Scientist: The target is a protein translation elongation factor from Thermoplasmatales, possibly just one domain of it.

Target sequence: MIKNVTVFTYDAADFLKVVAKKGTESDITLYHRKDGENVYTFLSPSRFPEKVSSLTDAMYPADIAVVNADMINRDFGEVVVAMDLMGISRGYFLVSSPA

Starting design, a 94-residue minibinder: SRRRRIRDLRRLIERVKRRMRRYFREFKRAMREDLSREEKEREHLRYKRKITEAFLEVLRFALDNGLEDLEEVRDLLDIARSLIREMKEILMRN

Folding the sequences together gives this model.
């Protein structure tokens, strides 16, 4: 049985380039990975922060998030608040070094 | 000046508060229609997105002006959370 997993991602291009293949790029950028029976679609908000709907477009179909936490700035704050309001309850924070 | 920026933020908050409550009323109206479960879930997600984007407009203005710690911003976030929670409760009942 094939499971489709849709993942919101933020500032994770370096990670995604290693684990997935880049697909369509518009207001959101798609990355794809098939891992056994699981098909992963990663959504990145290509036009955020300039276009807030880019962010919510990327969050809309996702239940899981992978968010880069190397830069805790104003844009990061908007992403975290949006995740809260949109109800994304599972996620991972990427960091480039321990702590 | 900071006082002017606070006044502008408060005006924006009031406009957005009215807009979020309008979205909530529209959502309630949609849930009274003869919609499939899938259609109801789509409407719920659409209005949740609308409320989220409305709050982000206020948050961005506050952040751009160093006002994110004002109580009125937190109060608006609490309203957004409350409306989203109520929408979920209505969806689950329908």
């Amino acid at each position: 049985m094939i499971k489709n997993v849709t993942v919101f991602t933020y500032d994770a291009a370096d990670f995604l380039k290693v684990v997935a293949k880049k697909g369509t790029e518009s207001d959101i950028t798609l990355y794809h990975r098939k891992d056994g029976e699981n098909v992963y679609t990663f959504l990145s908000p290509s036009r955020f922060p300039e276009k807030v709907s880019s962010l919510t477009d990327a969050m809309y179909p996702a239940d899981i998030a992978v968010v880069n936490a190397d830069m805790i700035n104003r844009d990061f704050g908007e992403v975290v608040v949006a995740m809260d309001l949109m109800g994304i309850s599972r996620g991972y924070f990427l960091v480039s070094s321990p702590a | 000046s900071r006082r002017r920026r606070i006044r502008d933020l408060r005006r924006l908050i009031e406009r957005v508060k009215r807009r979020m409550r309008r979205y909530f009323r529209e959502f309630k109206r949609a849930m009274r229609e003869d919609l499939s479960r899938e259609e109801k879930e789509r409407e719920h997600l659409r209005y949740k997105r609308k409320i989220t984007e409305a709050f982000l407009e206020v948050l961005r203005f506050a952040l751009d002006n160093g006002l994110e710690d004002l109580e009125e911003v937190r109060d608006l976030l609490d309203i957004a959370r409350s409306l989203i929670r109520e929408m979920k409760e209505i969806l689950m009942r329908n």

What does the site look like?

Colleague: It is mostly helical. The target offers a nonpolar patch of V81, A82, L85 and M86, with V52, T56 and Y60 nearby and charges at D57, R74, E78 and D84. The binder lays its second helix across this surface, and its third helix reaches the target's L85 and D84. All structures and outcomes here are computed, so experiments might tell a different story.

Scientist: Each candidate is compared with the parent, the best design so far. What does the swap L45A do to the starting binder?

Colleague: Predicted binding is improved, and this becomes the parent. Alanine still touches the target's Y60, as leucine did. The binder's R49 now reaches Y60 too, while giving up its hydrogen bond to the target's T56, and the binder's E53 gains contact with the target's S53. Perhaps the change lets the helix settle more comfortably beside the tyrosine.

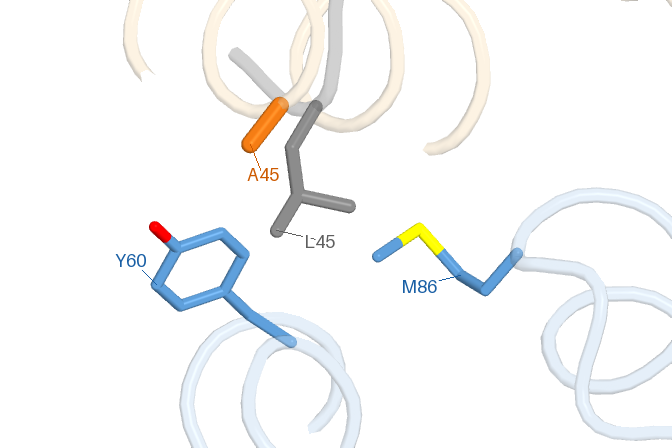
L45A near target Y60 and M86, with the old side chain gray, the new one orange and target residues blue. Throughout, dashed lines are the polar contacts of just the one model drawn; the text counts only contacts that most of the models share.

Scientist: And E53N, in the second helix?

Colleague: Predicted affinity is essentially unchanged, so the parent stays. Asparagine keeps the hydrogen bond to the target's T56 but no longer touches its S53. That bond evidently can form without a negative charge.

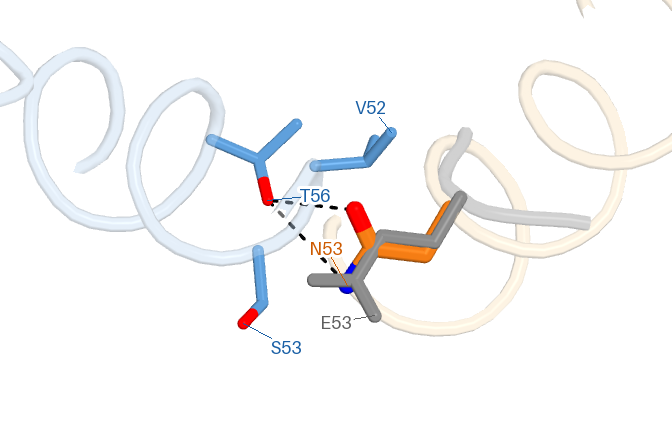
E53N beside target V52, S53 and T56.

Scientist: What about T52L, F55L and R60N together?

Colleague: That candidate ranks far lower, and the prediction cannot place it reliably. In the parent, T52 nestles against the target's A82, L85 and M86, and F55 covers its V81 and L85. R60 pairs with the target's E78 and hydrogen-bonds to the backbone of its P49. Crowding by leucine at 52 or losing the arginine could each matter, but the swaps can't be separated.

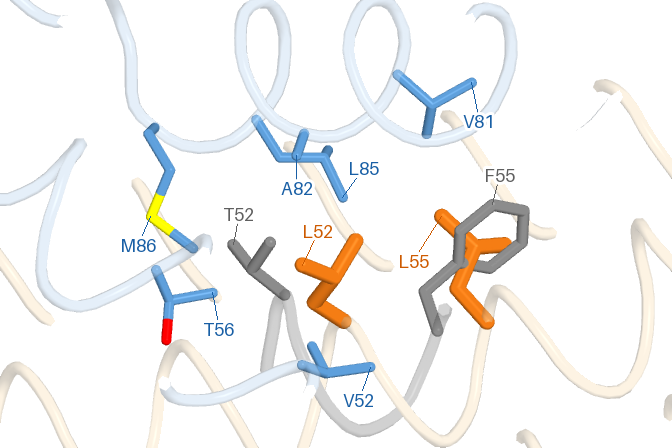
T52L and F55L among target V52, T56, V81, A82, L85 and M86.

Scientist: How do E53D, D64E and A80E fare?

Colleague: Predicted affinity falls sharply, with no trustworthy binding arrangement. The parent's E53 bonds to the target's T56, its D64 grazes the target's R74, and its A80 lies against the target's L85. A glutamate pressed onto that leucine seems unfavorable, and aspartate at 53 has less reach, though neither is tested alone.

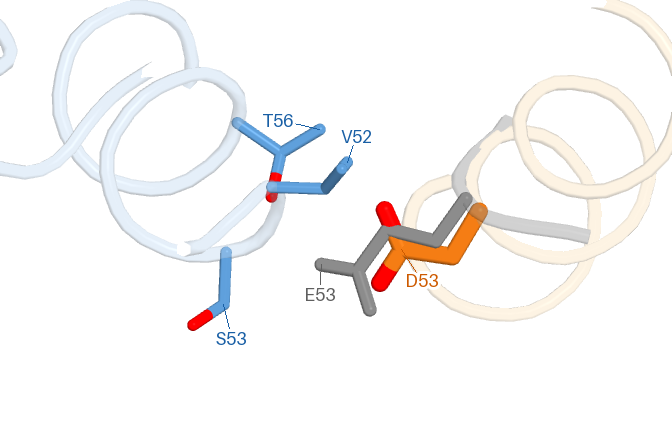
E53D near target V52, S53 and T56, with the candidate overlaid on the parent's pose.

Scientist: What happens with I84F, in the third helix?

Colleague: It comes out behind in the prediction. Phenylalanine touches the target's L85 just as isoleucine does, but the binder's K48 loses its hydrogen bond to the backbone of the target's M86. The ring may nudge the binder out of position without adding a new partner.

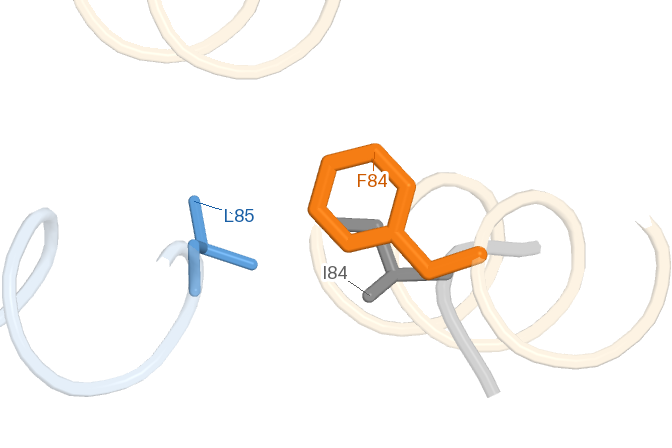
I84F next to target L85.

Scientist: Suppose the swaps are T52Y, R60H and R81D.

Colleague: Predicted binding is greatly reduced, and how the chains meet becomes uncertain. Tyrosine is much bulkier than the threonine sitting on the target's A82, L85 and M86. Histidine is shorter than the arginine paired with the target's E78, and mostly neutral. Aspartate at 81 replaces the salt bridge partner of the target's D84 with a like charge. Any of these might contribute.

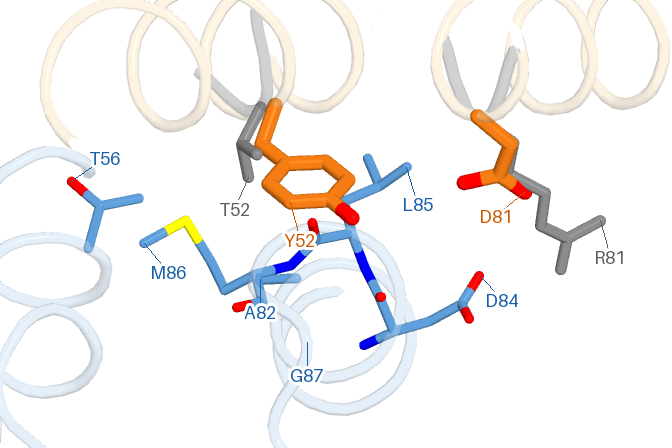
T52Y and R81D near target T56, A82, D84, L85 and M86, with the candidate overlaid on the parent's pose.

Scientist: And A45P, R49K and L63F?

Colleague: Predicted affinity rises, and all three carry forward into a new parent. Proline keeps the contact with the target's Y60. Lysine retains the salt bridge to the target's D57 and lies closer against it, leaving Y60 and M86. Phenylalanine spans the target's R74 and E78, where leucine reached only R74, plausibly covering the nonpolar stems of both. The binder's K48 also gains contact with the target's L85. No single swap can claim the credit.

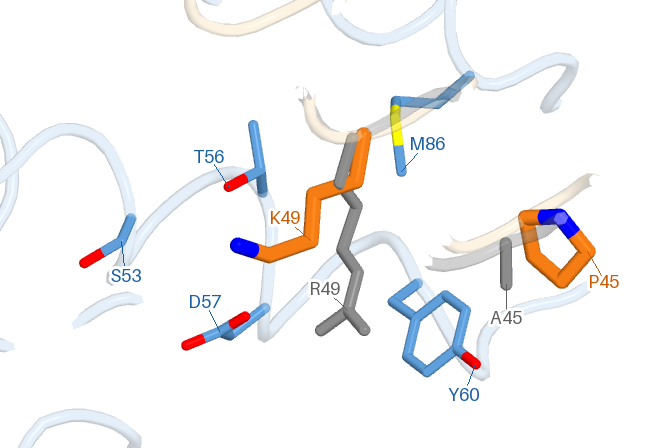
R49K and A45P with target S53, T56, D57, Y60 and M86.

Scientist: What does H44Y do to this parent?

Colleague: It ranks about level and isn't kept. Neither histidine nor tyrosine holds a lasting contact with the target. The binder's K48 slips off the target's L85, apparently at little cost.

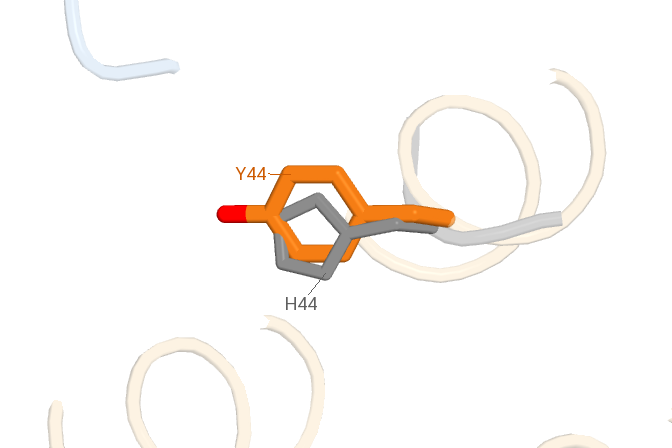
H44Y, with no target residue near enough to show.

Scientist: How about E53R, F55Y and R60N?

Colleague: Predicted affinity decreases. Arginine at 53 keeps the bond to the target's T56 and adds a salt bridge to its D57, while tyrosine still covers its V81 and L85. Asparagine at 60 hydrogen-bonds to the target's R74 and E78, but the salt bridge to E78 and the bond to the P49 backbone are gone. That loss may outweigh the additions, although a hydroxyl by the nonpolar patch could also hurt.

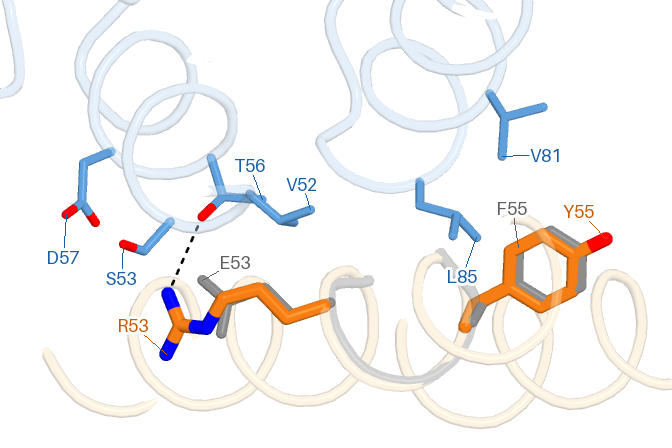
E53R and F55Y with target V52, S53, T56, D57, V81 and L85.

Scientist: What comes of P45A, T52V and I90E?

Colleague: Predicted binding is effectively unchanged, and the parent stands. Alanine still meets the target's Y60, and position 90 stays clear of the interface. Valine, shaped much like threonine, keeps the target's A82, L85 and M86 and adds its T56. That suggests the threonine's hydroxyl is dispensable.

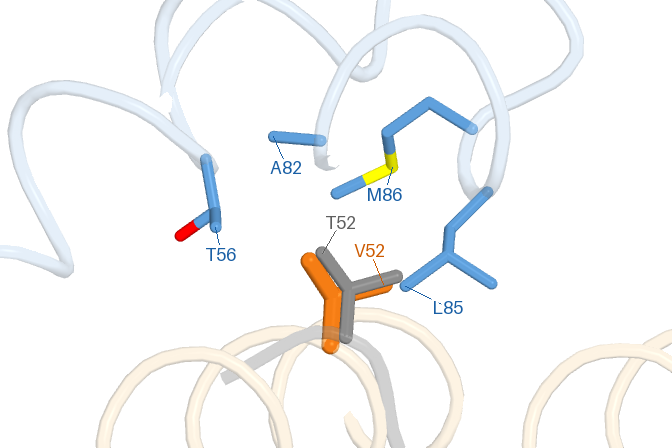
T52V among target T56, A82, L85 and M86.

Scientist: And F55A alone?

Colleague: It comes out about even in the prediction, so it isn't adopted. The ring covered the target's V81 and L85, whereas alanine only brushes L85. The binder's L56 and L77 now touch V81, which may compensate. A large contacting side chain need not be essential.

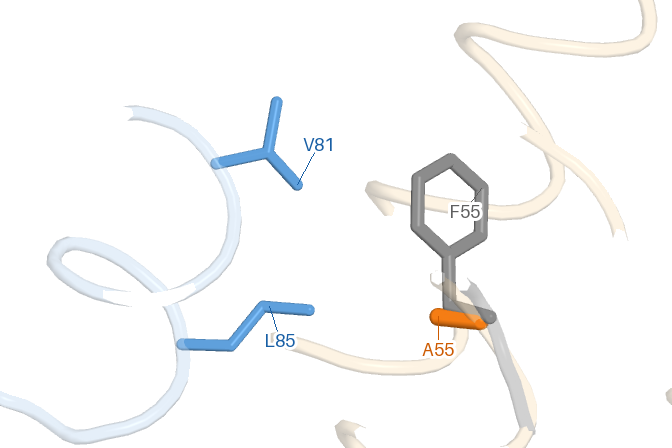
F55A facing target V81 and L85.

Scientist: What about E71Q?

Colleague: Predicted affinity holds steady, and so does the parent. This third-helix position has no regular partner on the target with either residue, which probably explains why removing its charge matters so little.

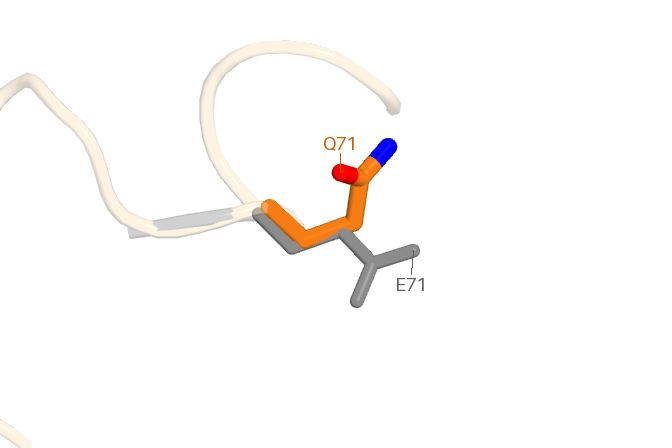
E71Q, with no target residue in drawing range.

Scientist: How does A80Y do?

Colleague: It ranks far lower, with no dependable placement on the target. The parent's alanine sits directly against the target's L85, and there is probably no room for a tyrosine. This swap comes alone, and it lends support to suspecting A80E earlier, since that is also a larger side chain.

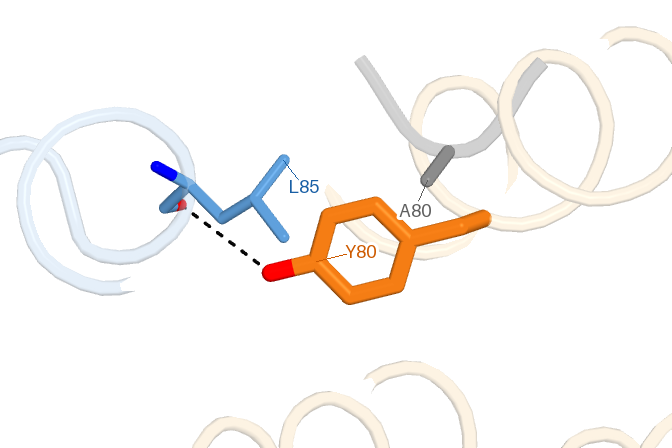
A80Y beside target L85.

Scientist: What if P45A, R46K and F55A are combined?

Colleague: Predicted binding stays much the same, and none is kept. Alanine at 45 holds the target's Y60, while lysine at 46 gives up only a glancing touch on it. With the ring gone from 55, the binder's L56 and L77 again meet the target's V81.

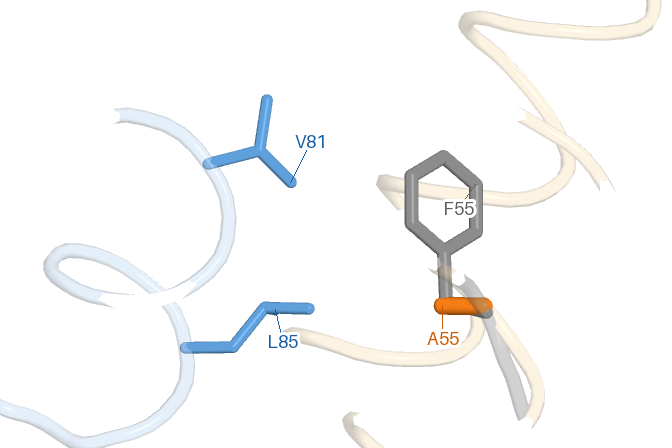
F55A with target V81 and L85.

Scientist: And P45K, K48A and T52I?

Colleague: This candidate comes out behind in the prediction. Lysine at 45 adds a hydrogen bond to the backbone of the target's Y60, and isoleucine keeps the threonine's partners. Alanine at 48, however, loses both the contact with the target's L85 and M86 and the bond to the M86 backbone. That bond also disappeared with I84F, so it is a reasonable suspect, though isoleucine's extra bulk could contribute.

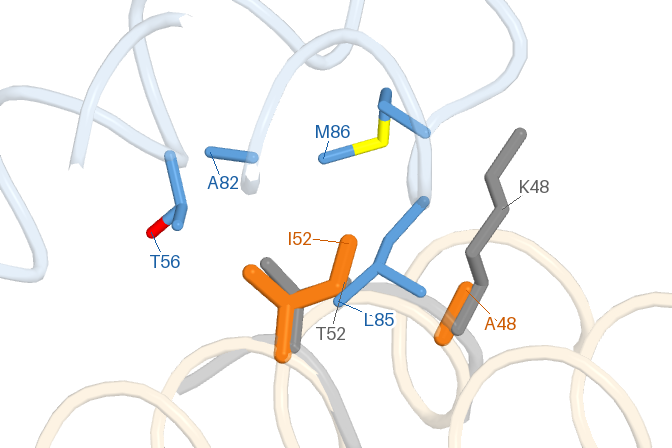
T52I and K48A near target T56, A82, L85 and M86.

Scientist: What do H44Y, P45A and L59F give?

Colleague: Predicted affinity hardly moves, so the parent remains. Position 44 stays off the target, and alanine at 45 keeps the target's Y60. Phenylalanine at 59 adds the target's G77 to the E78 and V81 that leucine touched. Meanwhile the binder's R60 approaches the target's R74, a like charge, which might offset any gain.

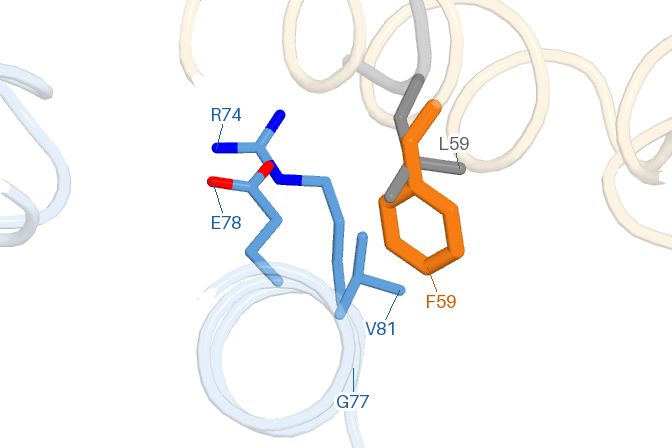
L59F with target R74, G77, E78 and V81.

Scientist: What about M31I, in the first helix?

Colleague: It ranks alongside the parent without replacing it. Both residues are nonpolar, and neither stays in touch with the target, so little effect is expected.

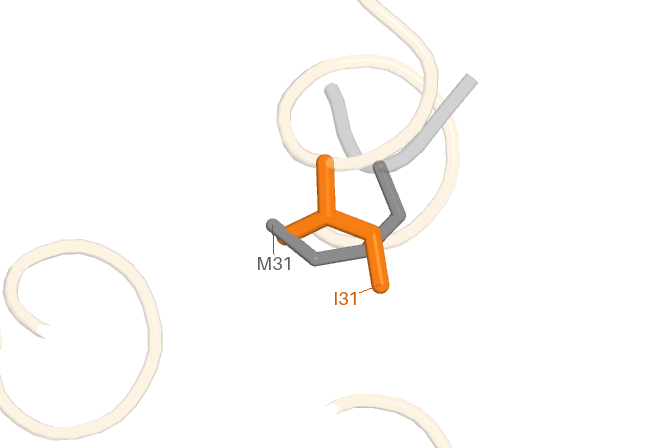
M31I, with no target residue close enough to appear.

Scientist: How do K49F, F55V and D64E turn out?

Colleague: Predicted affinity drops steeply. Phenylalanine at 49 touches the target's T56, Y60 and M86 but cannot form the salt bridge with its D57. Glutamate at 64 only skims the target's R74, where aspartate makes a salt bridge in this parent. Valine at 55 keeps the target's L85 but loses V81. Since even alanine is tolerated at 55, the lost charge pairs look the likelier cause.

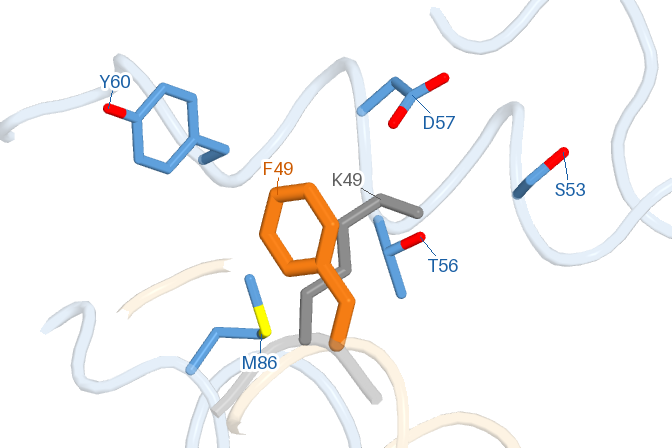
K49F among target S53, T56, D57, Y60 and M86.

Scientist: And R42H?

Colleague: Predicted binding is about unchanged, and the parent stays. Arginine and histidine both just graze the target's Y60, so this position seems to contribute little.

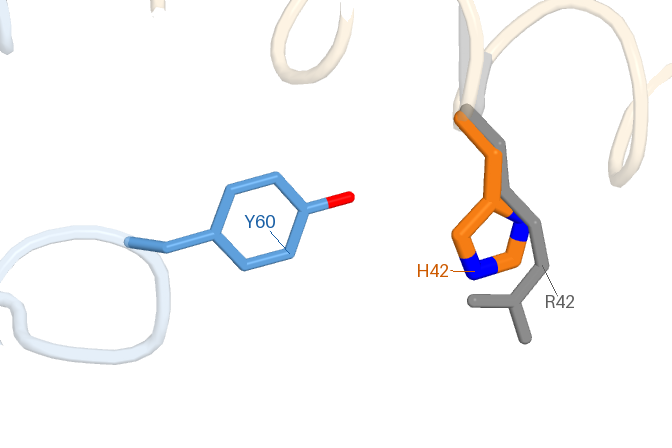
R42H near target Y60.

Scientist: Which design is best overall?

Colleague: The one carrying L45P, R49K and L63F relative to the start, with position 45 having passed through alanine. It ranks higher than the starting binder, and its interface is predicted with confidence.

Final design: SRRRRIRDLRRLIERVKRRMRRYFREFKRAMREDLSREEKEREHPRYKKKITEAFLEVLRFAFDNGLEDLEEVRDLLDIARSLIREMKEILMRN

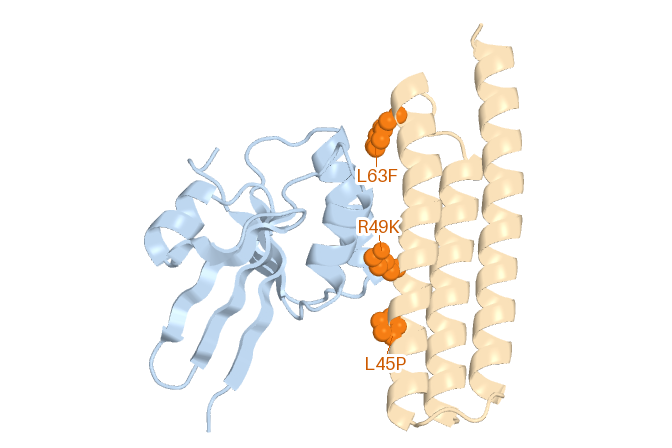
The whole final complex, with the target pale blue, the binder pale orange and side chains that differ from the start as orange spheres.

Scientist: So what does this target want from a binder?

Colleague: The predictions favor a close fit around the target's L85. On the binder, that means alanine at 80, isoleucine over phenylalanine at 84, and a compact threonine or valine at 52. Alanine or proline suits binder position 45, beside the target's Y60. Leucine at 56 and 59 and phenylalanine at 63 cover the target's surface around E78, while 55 can shrink to alanine.

Around that core, the favored designs keep polar partners. The binder's K48 bonds to the target's M86 backbone, and glutamate or asparagine at 53 bonds to the target's T56. The binder's K49, R60, D64 and R81 pair with the target's D57, E78, R74 and D84, respectively. Evidence for those salt bridges comes from combined swaps, so their individual worth is uncertain.

The predictions argue most directly against aromatic bulk at binder positions 80 and 84. More tentatively, avoid enlarging 52, removing K48's backbone bond, or trading the charge pairs for other contacts.